Side-chain swaps in a minibinder against a bacterial DUF35 protein

The target is a bacterial DUF35 domain-containing protein, possibly a single domain of it. The binding site consists mainly of β-strands and their neighbouring loops.

Target sequence: MQSQYDKPVPHIDEESRPYWAALKREKLILKRCLACSRHHFYPRILCPHCHSCELKWSEASGLGTIYSFTIARRGAGPAFSADAPYAVAIVELDEGVRMMTNIVIENVDILAIGQRVGVIFEHVTEDVTLPKFKLIGS

Starting 85-residue minibinder: GKSFKKKLKKFEKKVLKIIEKQKGKKGLVFEIDFEEFGFTKKELKELKKYAKEQEKKAKNPKEEGLVIAYYSYLWIFFGPEFYQQ

In silico complex, binder last:
Amino acid sequence: MQSQYDKPVPHIDEESRPYWAALKREKLILKRCLACSRHHFYPRILCPHCHSCELKWSEASGLGTIYSFTIARRGAGPAFSADAPYAVAIVELDEGVRMMTNIVIENVDILAIGQRVGVIFEHVTEDVTLPKFKLIGS
Amino acid sequence: GKSFKKKLKKFEKKVLKIIEKQKGKKGLVFEIDFEEFGFTKKELKELKKYAKEQEKKAKNPKEEGLVIAYYSYLWIFFGPEFYQQ
Repeated sequence: MQSQYDKPVPHIDEESRPYWAALKREKLILKRCLACSRHHFYPRILCPHCHSCELKWSEASGLGTIYSFTIARRGAGPAFSADAPYAVAIVELDEGVRMMTNIVIENVDILAIGQRVGVIFEHVTEDVTLPKFKLIGS
Repeated sequence: GKSFKKKLKKFEKKVLKIIEKQKGKKGLVFEIDFEEFGFTKKELKELKKYAKEQEKKAKNPKEEGLVIAYYSYLWIFFGPEFYQQ
């Protein structure tokens, strides 16, 4: 077991359980406000845009655009050093929310702001699947 | 702590130079050597709390860029459990 690798595994709680269960089925879901139809990423009690409490899980397209990225040329400790160089990015989903993720790519030097990306699913433990992104179409 | 504040100042100074060089561009590109700043695991948890506070206060592109940098750096160590929430 590479547990000394110490890659963090997200804590699954009752509010986020549908989100993680969907990822396990290779689906990315977001909360959508039934009043204003806007999406937001993390489960919330109220819509941050119109202050409505009617929120429903909705499947996202999994498509987005690179808003910002950071290249890690040296990994944080032994586990991440094996993955270096790698990209940490903020992706703006087509649904209008931003999420932080990794871009899976062999050559980080071709990354650019504005590139189109699509979700991929990395099954890291029996219970946890991570949404990562890859470049799509150019 | 006093050590945390010193490291944070060093981090912010570097990030602000990068942000200034990219002024007027959409989005931000960073290259960050995680070893350069020497935050301990305890100090990274302190940085997480600080980043959340700064995110609530951010009102302009410079402050937004700093928040992006804090979270990007933290993501290197903690992964998705600390993203955008």

All structures and binding effects described here are computed predictions rather than measurements. Target residues are labelled as such, and all others belong to the binder. Initially, the binder's first strand pairs with the backbone of target F69 and I71, its third helix lies across target V88, I90 and M100, and its fourth helix reaches target P8 and P10. Each variant is built from and compared with the template, the best design so far.

The first variant combines E31L, at a loop glutamate salt-bridged to target R73, with F77W, at a third-helix ring touching target A76. It is predicted to be neutral, and the template stays. L31 keeps a contact with target I71 but loses the bridge, which therefore seems dispensable. The larger W77 finds no additional partner.

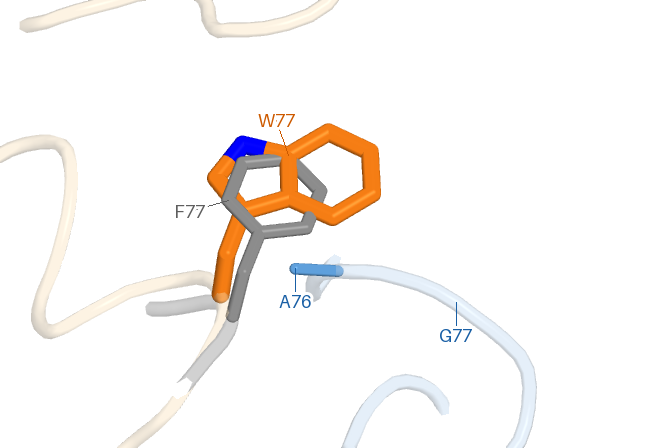
F77W beside target A76 and G77, with the old side chain gray, the new one orange and target residues blue. Each close-up shows one of several predicted models, with close polar atoms joined by dashes; the text goes by what most predictions agree on, which may be fewer bonds.

F30T and F34N remove a strand ring resting on target T70 and a loop ring lying along target R74, G75 and A76. The predicted effect is neutral. T30 hydrogen-bonds to target T70 and N34 to the backbone of target G75, so polar contacts may offset the lost packing.

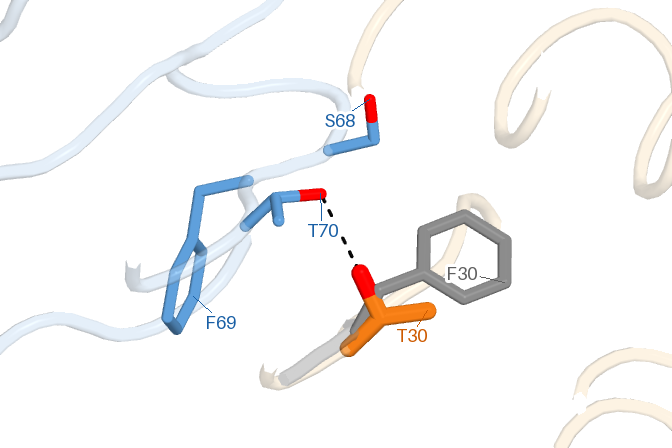
F30T with target S68, F69 and T70.

D33A, I68Q and Q85N alter, respectively, a salt bridge to target R74, a helix contact with target I90 and a terminal residue with no steady partner. Together they are predicted to be deleterious. Q68 still meets target I90, but A33 cannot form the bridge, and another between E64 and target R98 disappears. Lost charge pairing may contribute.

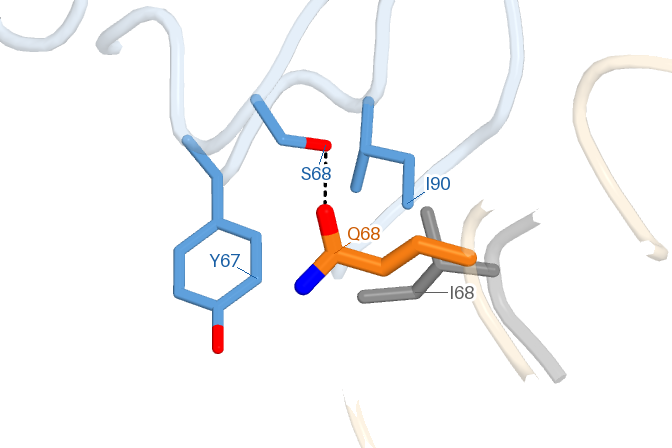
I68Q with target Y67, S68 and I90.

G27Q adds a side chain to a loop glycine that grazes target Y67, and is predicted to be deleterious. Q27 reaches target I113, but L28 loses its hydrogen bond to target S68, and E64 its links to target Y67 and R98. Glycine may permit a backbone shape that seats the adjoining strand.

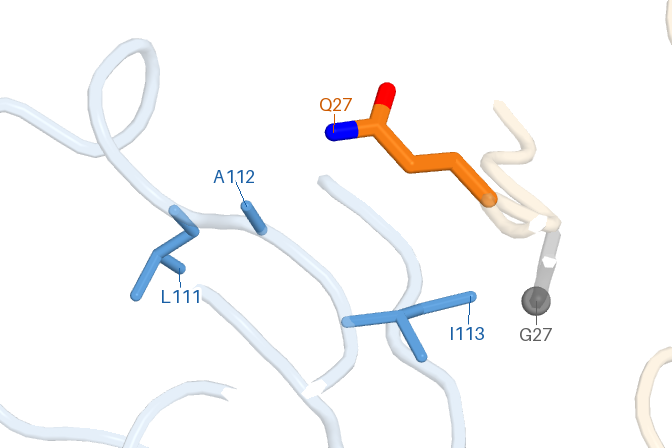
G27Q near target L111, A112 and I113, with the old binder overlaid on the new pose.

In the third helix, S72F replaces a serine hydrogen-bonded to target T70. The swap is predicted to be beneficial and enters the template. The ring contacts target S68, F69, T70, V88, A89, I90 and M100, and burying this largely nonpolar patch probably outweighs the lost bond.

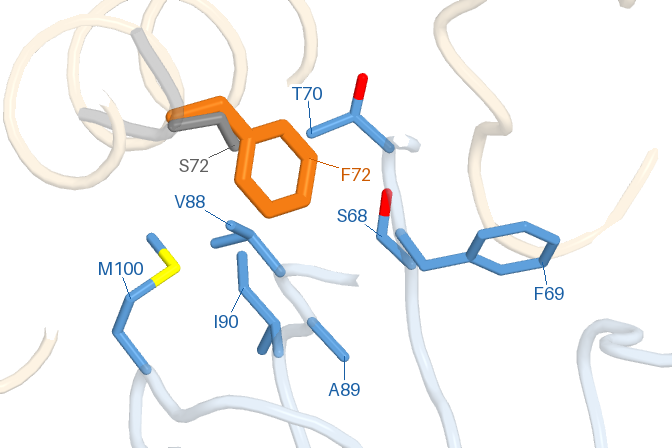
S72F among target T70, V88, I90 and M100.

E31I, E81F and Q84F replace the salt-bridge partner of target R73 and two fourth-helix residues, one touching target P8 and one skimming target Y42. The combination is predicted to be neutral. I31 meets target I71, F81 target P8 and V9, and F84 target P10, Y19, W20, F41 and Y42. The contacts do not explain why this added packing brings no gain.

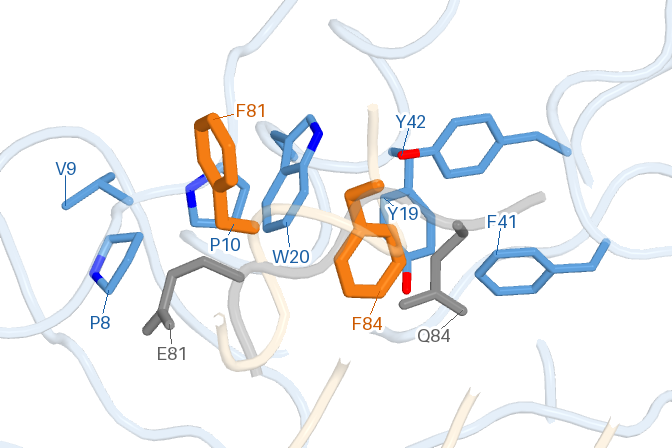
Q84F and E81F with target P8, P10, Y19, W20 and Y42.

F72Y adds a hydroxyl to the ring on the nonpolar patch, while W75I shrinks its helix neighbour, which covers target V88, M100 and T101. This pair is also predicted to be neutral. Y72 retains the packing and hydrogen-bonds to target S68 and the F69 backbone, whereas I75 loses target T101. A gain and a loss may cancel.

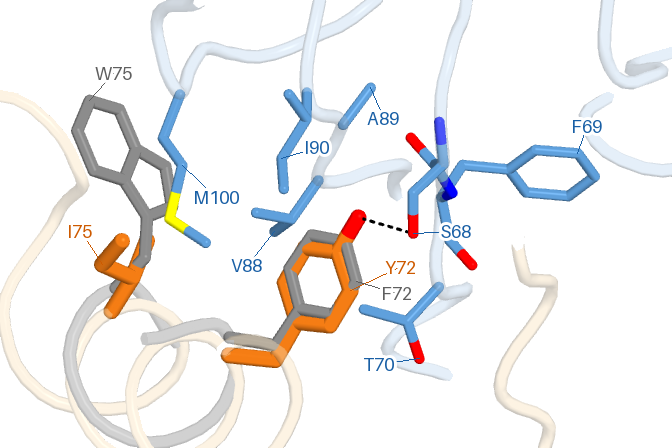
F72Y and W75I with target S68, F69, V88 and M100.

F30D changes a strand residue whose backbone bonds to target F69 and T70, and E36D shortens a loop residue at the fringe of target R74. The variant is predicted to be deleterious. D36 gains a salt bridge to target R74, but both D30 and V29 lose contact with target F69. Aspartate, a poor strand former, may loosen the pairing.

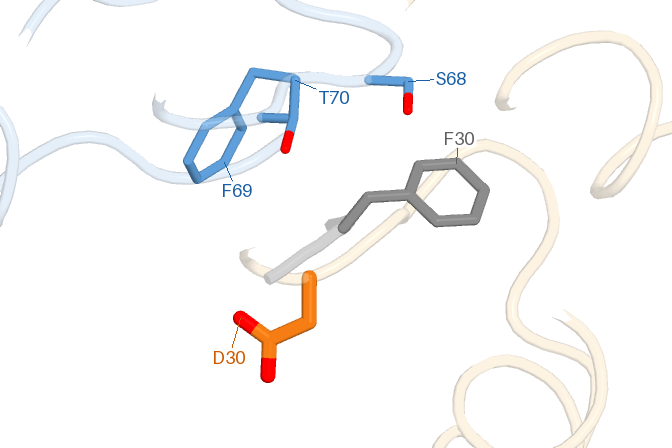
F30D with target S68, F69 and T70.

D33Y and E35D change two loop contacts with target R74, while F72M replaces the ring on the nonpolar patch. The predicted result is deleterious. Y33 lies against target R73 and R74, and D35 takes over the salt bridge. M72 misses target V88 and A89, suggesting poorer filling of the patch, although its effect is not isolated.

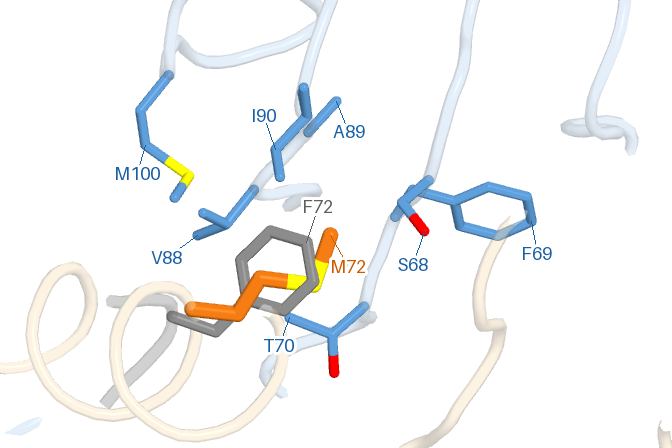
F72M among target T70, V88, A89, I90 and M100.

I68K, F72A and P80V alter residues touching target I90, the nonpolar patch and target L130, respectively. This set is predicted to be strongly deleterious. No reliable bound arrangement emerges, so new contacts cannot be assigned. Removing the ring while placing a charge beside nonpolar surface plausibly undermines the interface core.

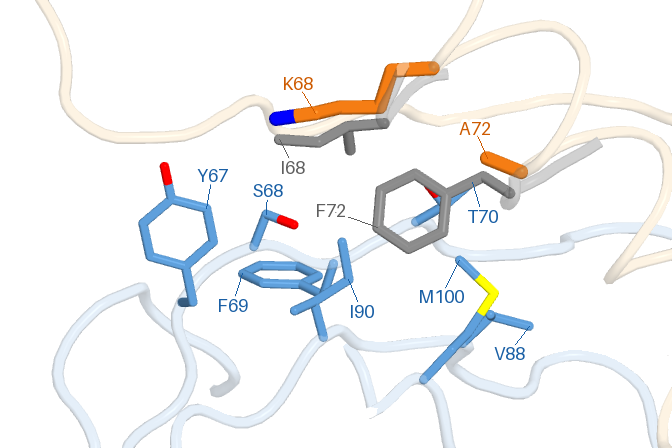
F72A and I68K with target Y67, V88, I90 and M100.

K26R changes a loop residue just brushing target I113, while F72D and W75Q replace both rings over target V88 and M100. The outcome is predicted to be strongly deleterious. R26 remains peripheral, D72 hydrogen-bonds to target S68 and T70, and Q75 bonds to the backbone of target T101. These bonds probably cannot repay the lost aromatic packing and the cost of burying a carboxylate.

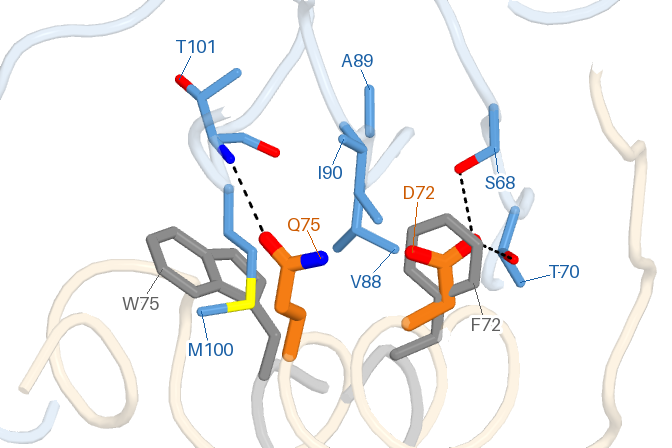
F72D and W75Q with target S68, T70, M100 and T101.

F78Y, at a third-helix ring that hardly reaches target P8, is predicted to be neutral. The tyrosine is equally marginal, which probably leaves its hydroxyl little to do.

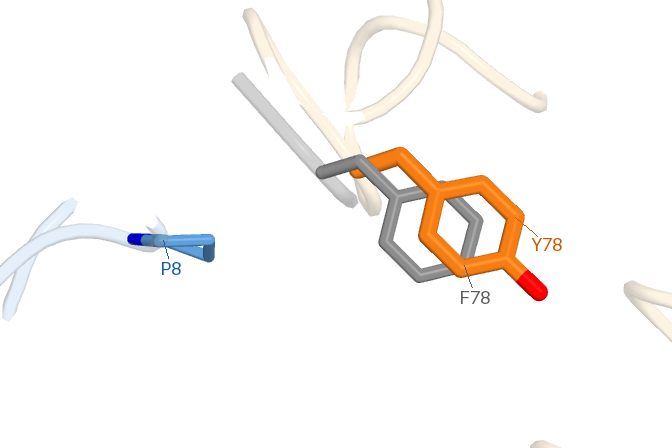
F78Y near target P8.

E81F and Q84N revisit the residues touching target P8 and skimming target Y42. Their joint effect is predicted to be neutral. F81 adds a contact with target V9, and N84 hydrogen-bonds to the backbone of target H11. These contacts may be too exposed to matter much.

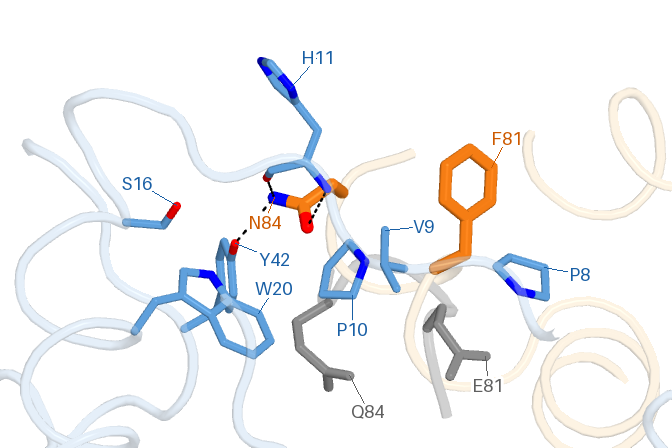
Q84N and E81F near target P8, V9 and H11, with the old binder overlaid on the new pose.

F30Y and F34Y add hydroxyls to the strand residue bonded to target F69 and T70 and to the loop ring now resting on target T70. The pair is predicted to be beneficial, and both swaps join the template. Y30 keeps its backbone bonds and packs against target T70, to which Y34 adds a hydrogen bond. The K26 backbone also bonds to target Y67. The tyrosines may secure the strand edge, though their shares cannot be separated.

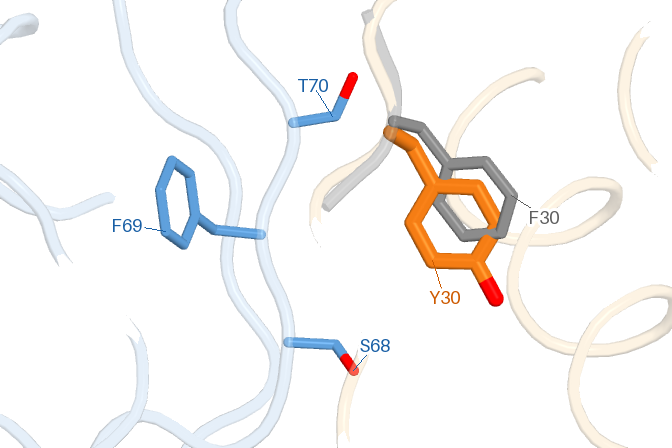
F30Y with target S68, F69 and T70.

E81Y replaces the glutamate against target P8 and is predicted to be neutral. Y81 extends over target V9 and P10, but P80 leaves target P10, and Y83 and Q84 lose hydrogen bonds to the target backbone. The ring appears to trade one set of contacts for another.

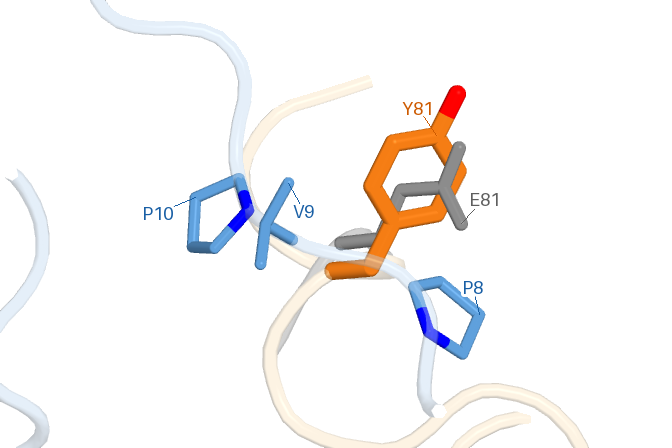
E81Y with target P8, V9 and P10.

W75F, P80F and Q84N change the ring on target V88, M100 and T101, the proline on target P10 and L130, and the glutamine now bonded to the backbone of target H11. The variant is predicted to be beneficial and becomes the template. F75 and N84 preserve their predecessors' contacts, while F80 adds target T101, P131 and K132. Nearby, F82 gains target M100, and Y83 gains target Y19 and W20. Broader packing by the fourth helix is a likely cause, but no swap is tested alone.

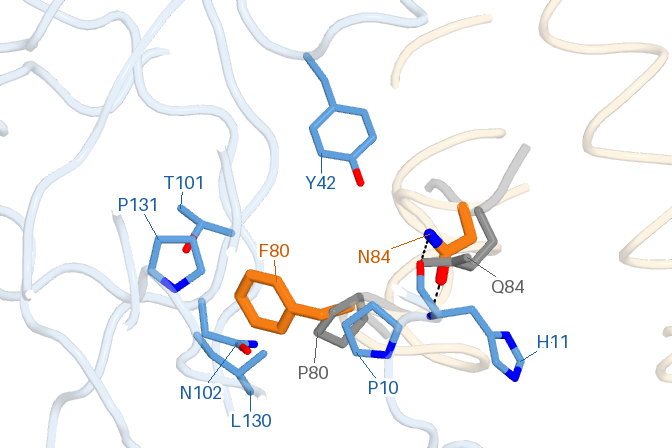
P80F and Q84N with target P10, H11, T101, L130 and P131.

D33T, F80N and N84Y alter the salt bridge to target R74, the ring spanning target P10, T101 and L130 to K132, and the bond to target H11. The combination is predicted to be deleterious. T33 has no stable partner, and N80 retains only target P10 and L130. These losses probably outweigh the new contacts of Y84 with target Y19, W20, F41 and Y42.

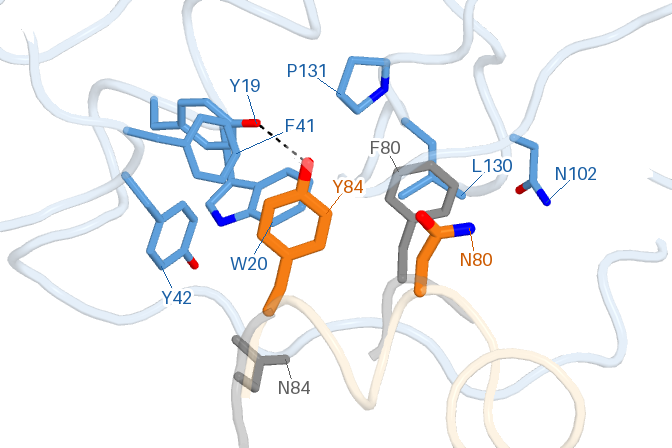
N84Y and F80N with target Y19, W20, Y42 and L130.

The best design overall carries F30Y, F34Y, S72F, W75F, P80F and Q84N. It is predicted to be far better than the starting binder, with a confidently modelled interface.

Final sequence: GKSFKKKLKKFEKKVLKIIEKQKGKKGLVYEIDYEEFGFTKKELKELKKYAKEQEKKAKNPKEEGLVIAYYFYLFIFFGFEFYNQ

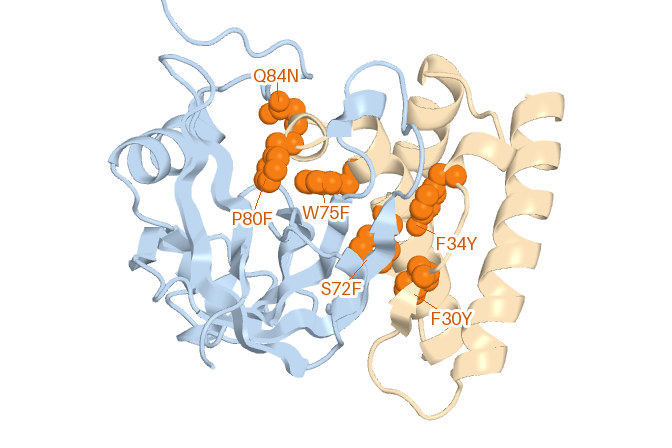
The final complex, with the target pale blue, the binder pale orange and side chains that differ from the start as orange spheres.

The predictions favor, above all, an aromatic ring at binder position 72, covering the patch around target V88, I90 and M100. They also favor a hydrophobic side chain at 75 and, on evidence from combined swaps, phenylalanine at 80 against target P10 and L130. Along the target's strand edge, the preferred arrangement is backbone pairing through binder residues 28 and 30, with glycine at 27 and tyrosines at 30 and 34 beside target T70. Aspartate at 33, facing target R74, appears worth keeping, since every variant replacing it is predicted to be deleterious, though always alongside other swaps.

The predictions disfavor glutamine at 27 and combinations that put a small, charged or flexible residue at 72, aspartate at 30, a polar residue at 68 or asparagine at 80. Swaps at 31, 77 and 78, and rings at 81 or 84, bring no predicted gain, even where they add contacts.